A methionine in a proline-rich loop offered an oily foothold on the target, an AraC family transcriptional regulator from Comamonas kerstersii. Neighbouring helices completed the site, which was paired with a 68-residue minibinder. Every structure and binding effect described here was computed, not measured.

Target sequence: MEAIACFIQENLEQAEMPLPVPGDRQRLIEARALLEQNYGQEWSLQSLARAVGLNEKRLQQGFQALYGCSVHACLTRIRLNAAVAMLKRGTSVTETAACCGFANLSHFSRMFRGHTGITPKQCALGISPRIVQQDAPPFLL

Starting binder: MSKEEKKRLIKFLKDVNYIILMTLEDLKEYLAKKGGGSGSAKKAIKEIEELQKEAKKIYKEAVKKILQ

Here is the predicted structure of the unmutated complex.
């Protein structure tokens, strides 16, 4: 007990942290899975929280803590990874953007290049994208 | 420390503390299921609850010091 208390004492932060309740880890896993299975639809923090039985604060804090990124950043990464797979299979750039839930082709292209280092057209022509590493857990800093 | 560095440190500590609290919730649930209501399992669960309280307190105190 003493060693755990000392470690925690050295690593703590401000009072605005929501408190986890039993089952929250499983709900966060389900939230991630819903994004992975339904990346093409509209998601808000509110709609995802409602779908898994979390409030928005616990979803946001727990998702950040568990996955190292915000819900929206994670969804964007999921969409861009799916876009790589679709482009490699021959889906058009325009159709890929729409299926992945991007409303704007210019925005999609910018995000895709930021994620992969190449344009969607280059990826469709067979140029190999650079895959961005998954987020590191925050405690690995 | 700059204002931005303090914000990043607080965010890091908040994320670490949240994982600790959530992991301790999972451990209590495991002990409740596997311990079958035994006295040693109940005592361990109470000790974990005290650790969760202390973790929250230490977090608040550390944030105060960082913001000082």
């Amino acid at each position: 007990m003493e060693a755990i208390a000392c470690f925690i004492q050295e690593n703590l932060e401000q009072a605005e942290m929501p408190l986890p309740v039993p089952g929250d880890r499983q709900r966060l896993i389900e939230a991630r899975a819903l994004l992975e299975q339904n990346y093409g639809q509209e998601w808000s923090l509110q709609s995802l929280a409602r779908a898994v039985g979390l409030n928005e604060k616990r979803l946001q804090q727990g998702f950040q803590a568990l996955y190292g990124c915000s819900v929206h950043a994670c969804l964007t990464r999921i969409r861009l990874n799916a876009a790589v797979a679709m482009l490699k299979r021959g889906t058009s750039v325009t159709e890929t953007a729409a299926c992945c839930g991007f409303a704007n082709l210019s925005h999609f292209s910018r995000m895709f290049r930021g994620h992969t280092g190449i344009t969607p057209k280059q990826c469709a022509l067979g140029i190999s994208p650079r895959i961005v590493q998954q987020d590191a857990p925050p405690f690995l800093l | 420390m700059s204002k931005e560095e303090k914000k990043r440190l607080i965010k890091f500590l908040k994320d670490v503390n949240y994982i600790i609290l959530m992991t301790l919730e999972d451990l209590k649930e495991y002990l409740a299921k596997k311990g079958g209501g035994s006295g040693s399992a109940k005592k361990a669960i109470k000790e974990i609850e005290e650790l969760q309280k202390e973790a929250k307190k230490i977090y608040k105190e550390a944030v105060k010091k960082i913001l000082q």

The binder's first helix made most of the initial contacts, with Y18 and M22 lying between the target's loop and helices. Its second helix reached the loop through K56 and Y59. Each mutant was built on the best design so far, called the parent sequence. Residues belong to the binder unless labelled as the target's.

E25Q+A55I+Y59Q was predicted to be damaging. E25 had rested against target P22 and Y59 against target M17, while A55 had no steady partner. The mutant could not be placed reliably, but losing an aromatic ring beside methionine was a plausible cost.

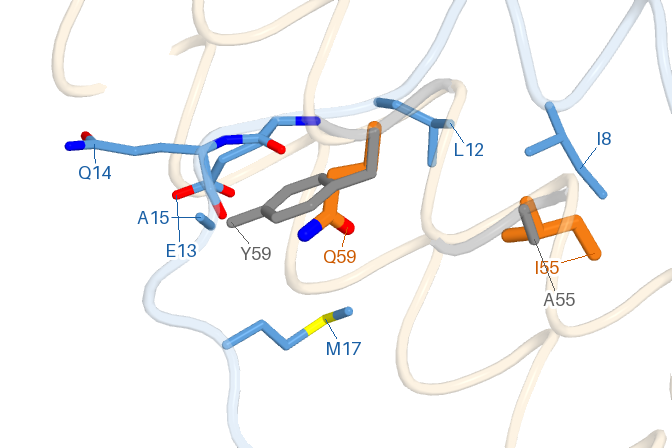
Y59Q and A55I near target A15 and M17, with old side chains gray, new ones orange and target residues blue. Only one of the repeated predictions is pictured each time, with dashes for its possible hydrogen bonds; the description keeps to bonds found in a majority of the models.

K56M+I58F, on the second helix, was predicted to diminish binding. K56 had leaned on target L19, and I58 made no lasting target contact. Without a dependable model of the new complex, the cause remained unclear.

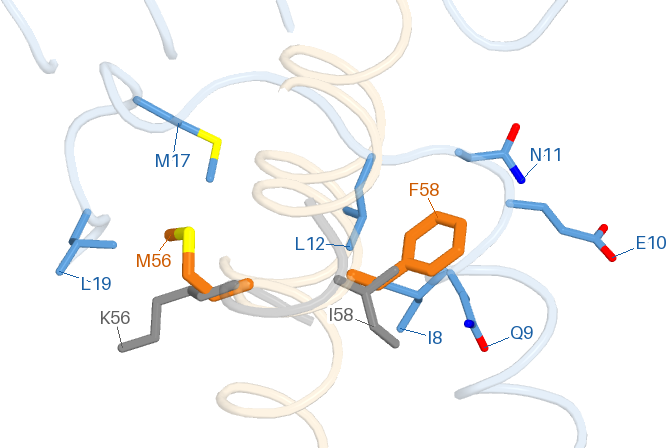
K56M and I58F with target L12, M17 and L19.

The mutant I10K+E47Y+I58Y was predicted to bind worse. None of the replaced residues had consistently touched the target, and the mutant's placement was uncertain, so contacts did not explain the result.

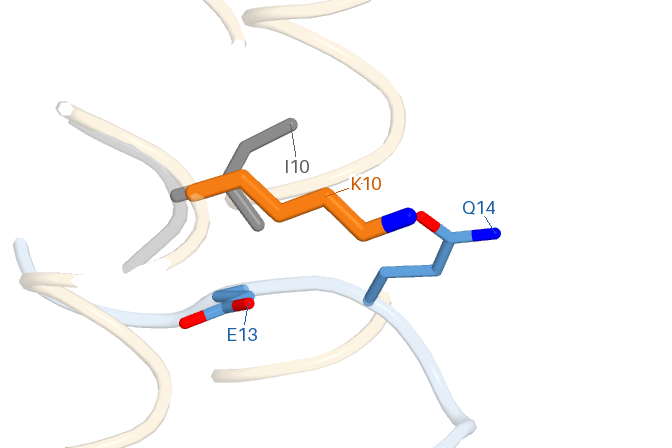
I10K near target E13 and Q14.

F12L+K57Y+L67K was predicted to be deleterious. Of the three, only F12 had engaged the target, at its F139. No trustworthy arrangement emerged, though leucine may have replaced that aromatic pairing poorly.

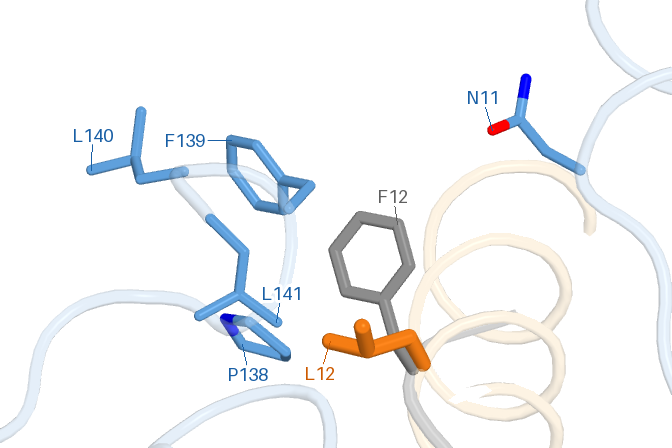
F12L beside target P138, F139 and L140.

With M22F+A62S+V63I, binding was predicted to diminish. M22 had nestled among target P20, D24, R25 and L28, whereas V63 only grazed target L12 and A62 had no regular contact. The new geometry was unresolved, but a rigid ring might not fit where flexible methionine did.

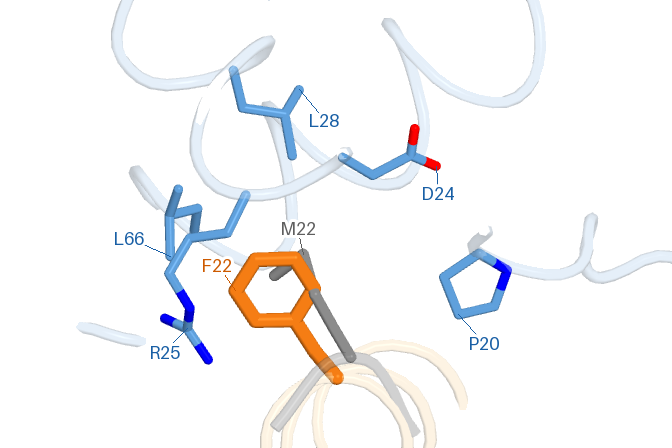
M22F among target P20, D24, R25, L28 and L66.

I10N+K14L+D15L was predicted to be damaging. K14 had lain against target M17 and Q61, and D15 had hydrogen-bonded to that same glutamine. A leucine side chain cannot make such a bond, perhaps one reason the mutant found no convincing position.

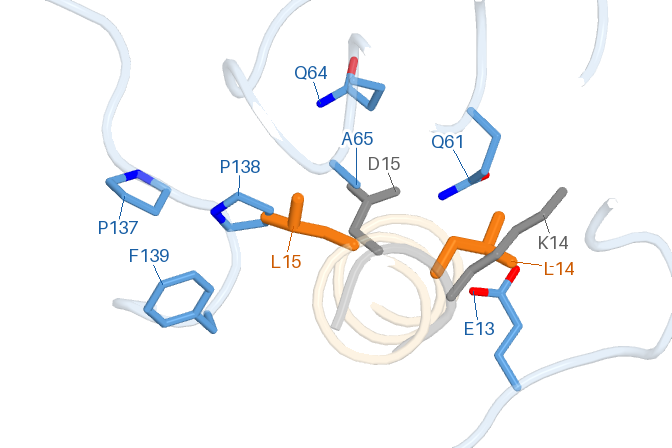
K14L and D15L near target Q61, Q64 and A65.

The pair V16A+E29Y was predicted to bind worse. V16 had contacted target F139, while E29 merely brushed target G23. Alanine may have given up useful nonpolar surface, although the model was too uncertain to show it.

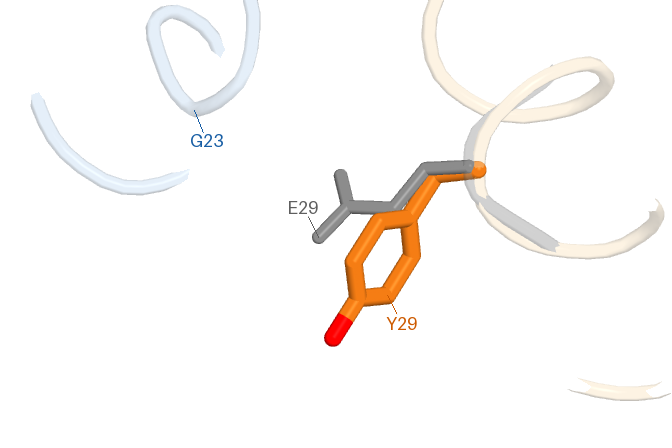
E29Y beside target G23.

K11A+N17D was predicted to be deleterious. K11 had hydrogen-bonded to target Q64, and N17 had sat against target M17. No clear binding mode remained; either removing the donor or putting a charge beside methionine could have been responsible.

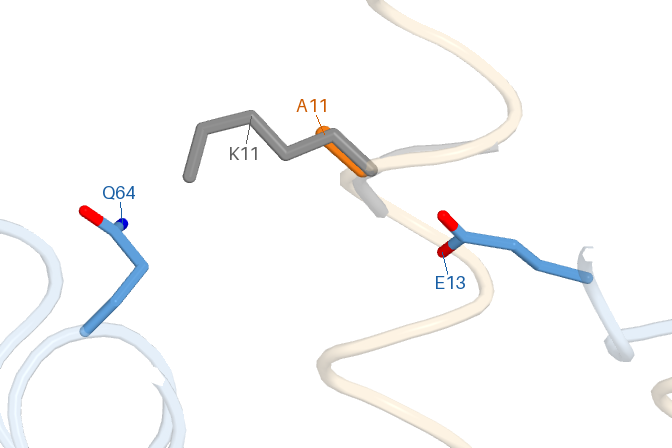
K11A with target E13 and Q64.

D15N+N17L+Y18F was predicted to be advantageous, and it became the parent sequence. N15 kept the hydrogen bond to target Q61 and the contact with target A65, adding one with target Q64. L17 met target M17, as asparagine had, but with a hydrocarbon side chain. F18 retained tyrosine's contacts with target M17, P20, Q61, G62 and A65, though not P18. Elsewhere, I10 reached target A15 and M22 reached target L66, while Y59 left target M17. A less polar helix face probably suited this largely nonpolar patch, but no single substitution could be credited.

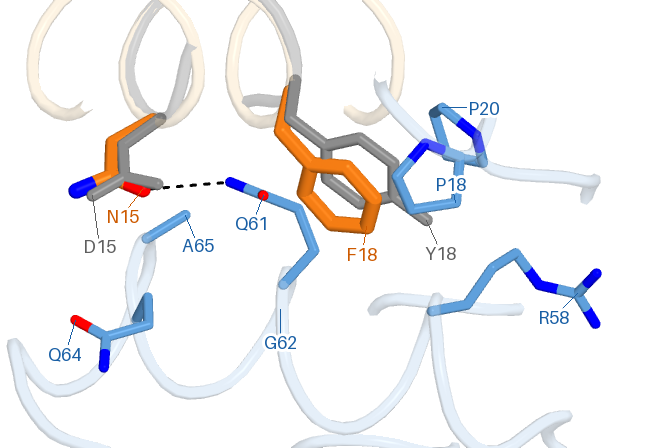
Y18F and D15N with target P20, Q61, G62, Q64 and A65.

I19V+L67Y was predicted to diminish binding sharply. In the parent sequence, I19 touched target A65, L66, F139 and L140, and L67 touched target N11. The mutant lacked a reliable fit. Valine, one carbon smaller, may have underfilled the hydrophobic cluster, or tyrosine may have crowded the end of the second helix.

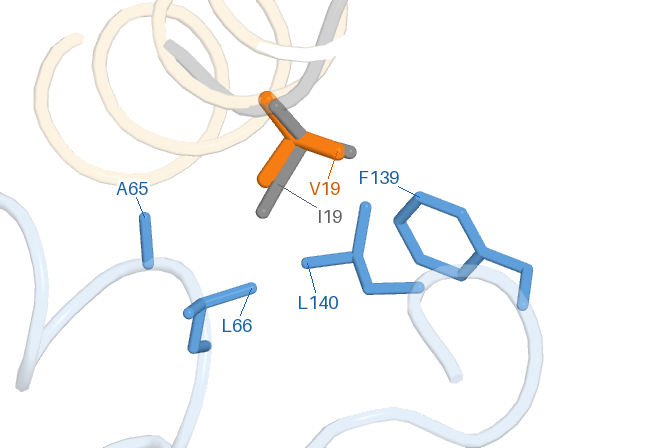
I19V among target A65, L66, F139 and L140.

The mutant L21D+M22Q was predicted to bind far worse. Both original residues had covered target P20, with M22 also reaching target D24, R25 and L66. The new contacts could not be established, but burying polar groups against proline would probably cost them their water without supplying new partners.

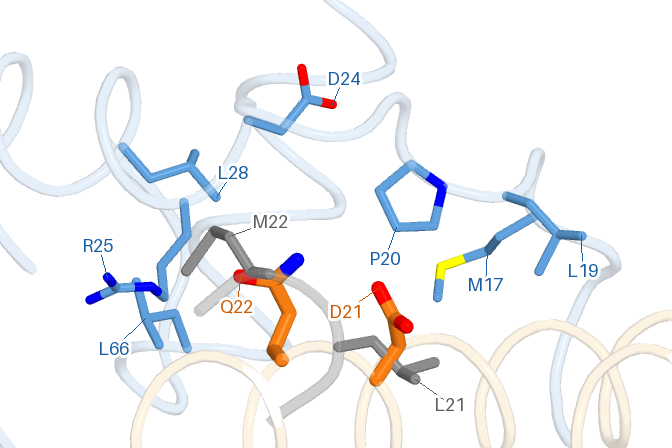
L21D and M22Q near target P20, R25 and L66.

T23D+E29Y was predicted to boost binding, and both substitutions were carried forward. The hydrogen bond from T23 to target R25 became a salt bridge from D23. D26 gave up its own bridge to that arginine and hydrogen-bonded to the backbone of target G23. Y29 settled against target P22, which glutamate had only skimmed; aromatic rings often pair well with proline. Y59 also gained target A15, while K56 lost its hold on target L19. E29Y had earlier fared worse alongside V16A, suggesting that its companion or the parent sequence mattered.

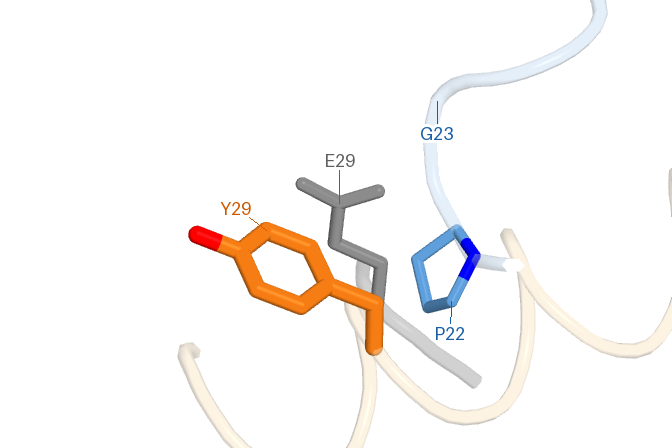
E29Y beside target P22 and G23.

F18N+M22Q was predicted to be severely damaging. F18 and M22 had each spanned the space between target P20 and the target's helices. Exchanging both for amides presumably stripped the interface of its hydrophobic centre, and no credible complex was obtained.

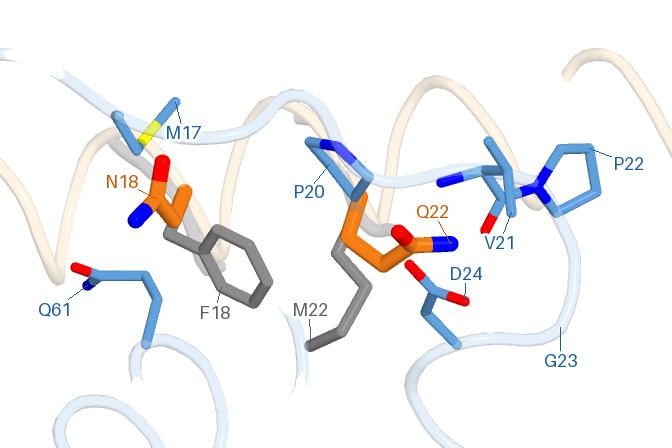
F18N and M22Q with target M17, P20, D24 and Q61.

For N15Q+L21Q+Y29A, the prediction was much worse binding. N15 had bonded to target Q61, L21 had touched target M17 and P20, and Y29 had covered target P22. The mutant's orientation was doubtful, but a longer amide could have misaligned the bond while the other substitutions thinned the packing along the loop.

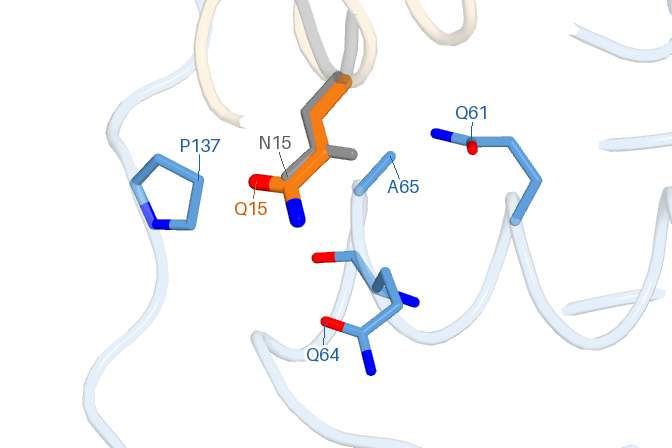
N15Q near target Q61, Q64 and A65.

N15R+M22A+D26L was predicted to be strongly deleterious. It put a bulky cation where N15 had met target Q61, removed most of the M22 side chain and eliminated the D26 group that bonded to target G23. Any of these could explain why no well-defined complex resulted.

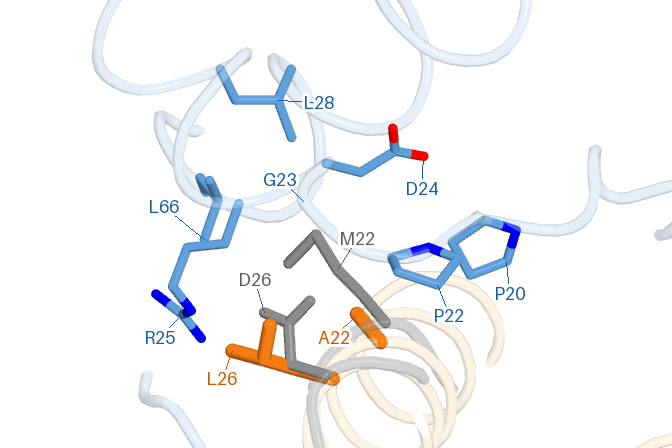
M22A and D26L with target P20, G23, R25 and L66.

E54L+K56M was predicted to be beneficial and was kept. K56 had by then only glanced off target L19, whereas M56 packed against target M17, a natural pairing of flexible, nonpolar chains. Y59 regained target M17, F18 reached target P18 and E25 reached target P20, while I10 lost target A15. Position 54 had no steady target contact before or after, so any effect there was probably indirect. K56M was never tested alone, and its poorer showing with I58F might have reflected that partner or the earlier parent sequence.

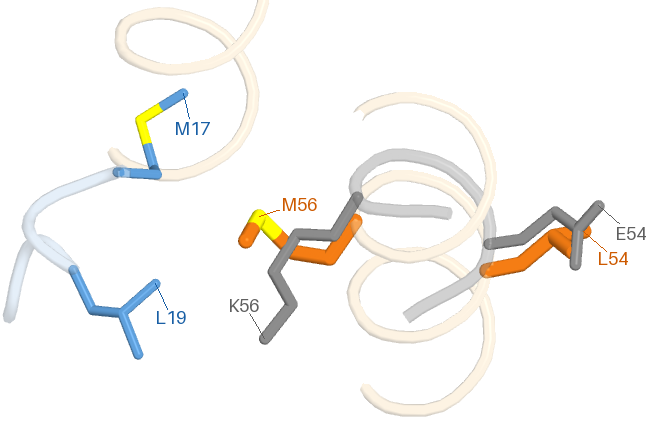
K56M and E54L with target M17 and L19.

K14T+M22V+Y29L was predicted to diminish binding greatly. K14 had hydrogen-bonded to target Q61 and to the backbone of target Q14 and E16, a reach that threonine probably could not match. Valine also shortened the side chain facing target L28 and L66, and leucine replaced the ring on target P22. The mutant gave no dependable structure to separate these effects.

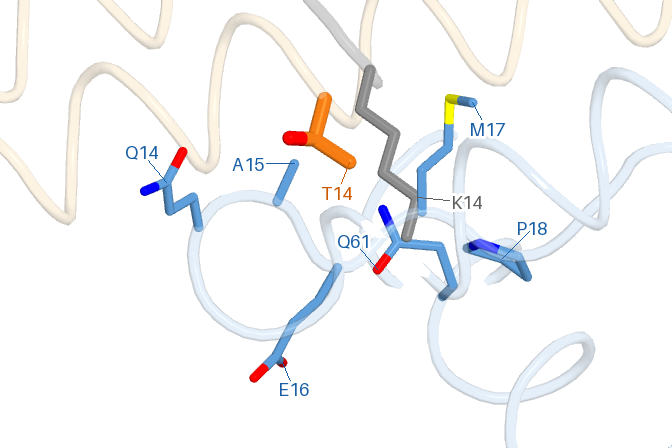
K14T near target Q14, E16, M17 and Q61.

The best design overall carried D15N+N17L+Y18F+T23D+E29Y+E54L+K56M. It was predicted to bind far better than the starting binder, and its interface was modelled with confidence.

Final binder: MSKEEKKRLIKFLKNVLFIILMDLEDLKYYLAKKGGGSGSAKKAIKEIEELQKLAMKIYKEAVKKILQ

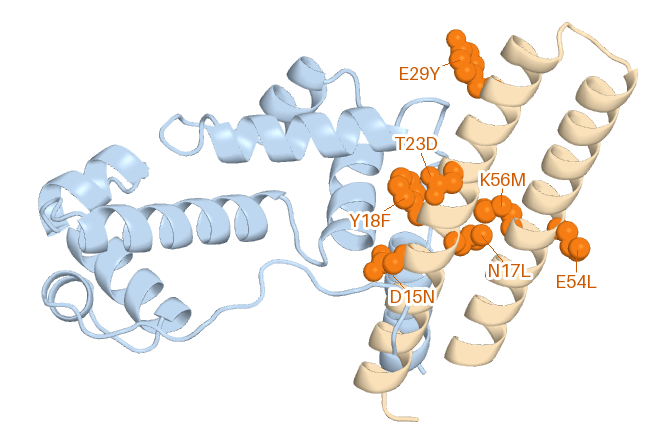
The final complex, with the target pale blue, the binder pale orange and the substituted side chains as orange spheres.

For this target, the predictions favored a hydrophobic centre on the first helix. It comprised an aromatic F18 between the target's loop and helix, I19 against target A65 and L66, and a long, flexible M22 reaching from target P20 to L28 and L66. They also favored nonpolar or aromatic cover for the loop: L17, M56 and Y59 around target M17, L21 on target P20, and Y29 on target P22.

Around that centre, the preferred side chains were polar: a long lysine at 14 for the target's backbone, a compact amide at 15 for target Q61, and aspartates at 23 and 26 for target R25 and G23. Because substitutions always came in groups, each preference remained an inference. The changes to avoid, by these predictions, were making 18, 21 or 22 polar, shrinking 19, putting a short or rigid side chain at 22, and stripping away the surrounding hydrogen bonds.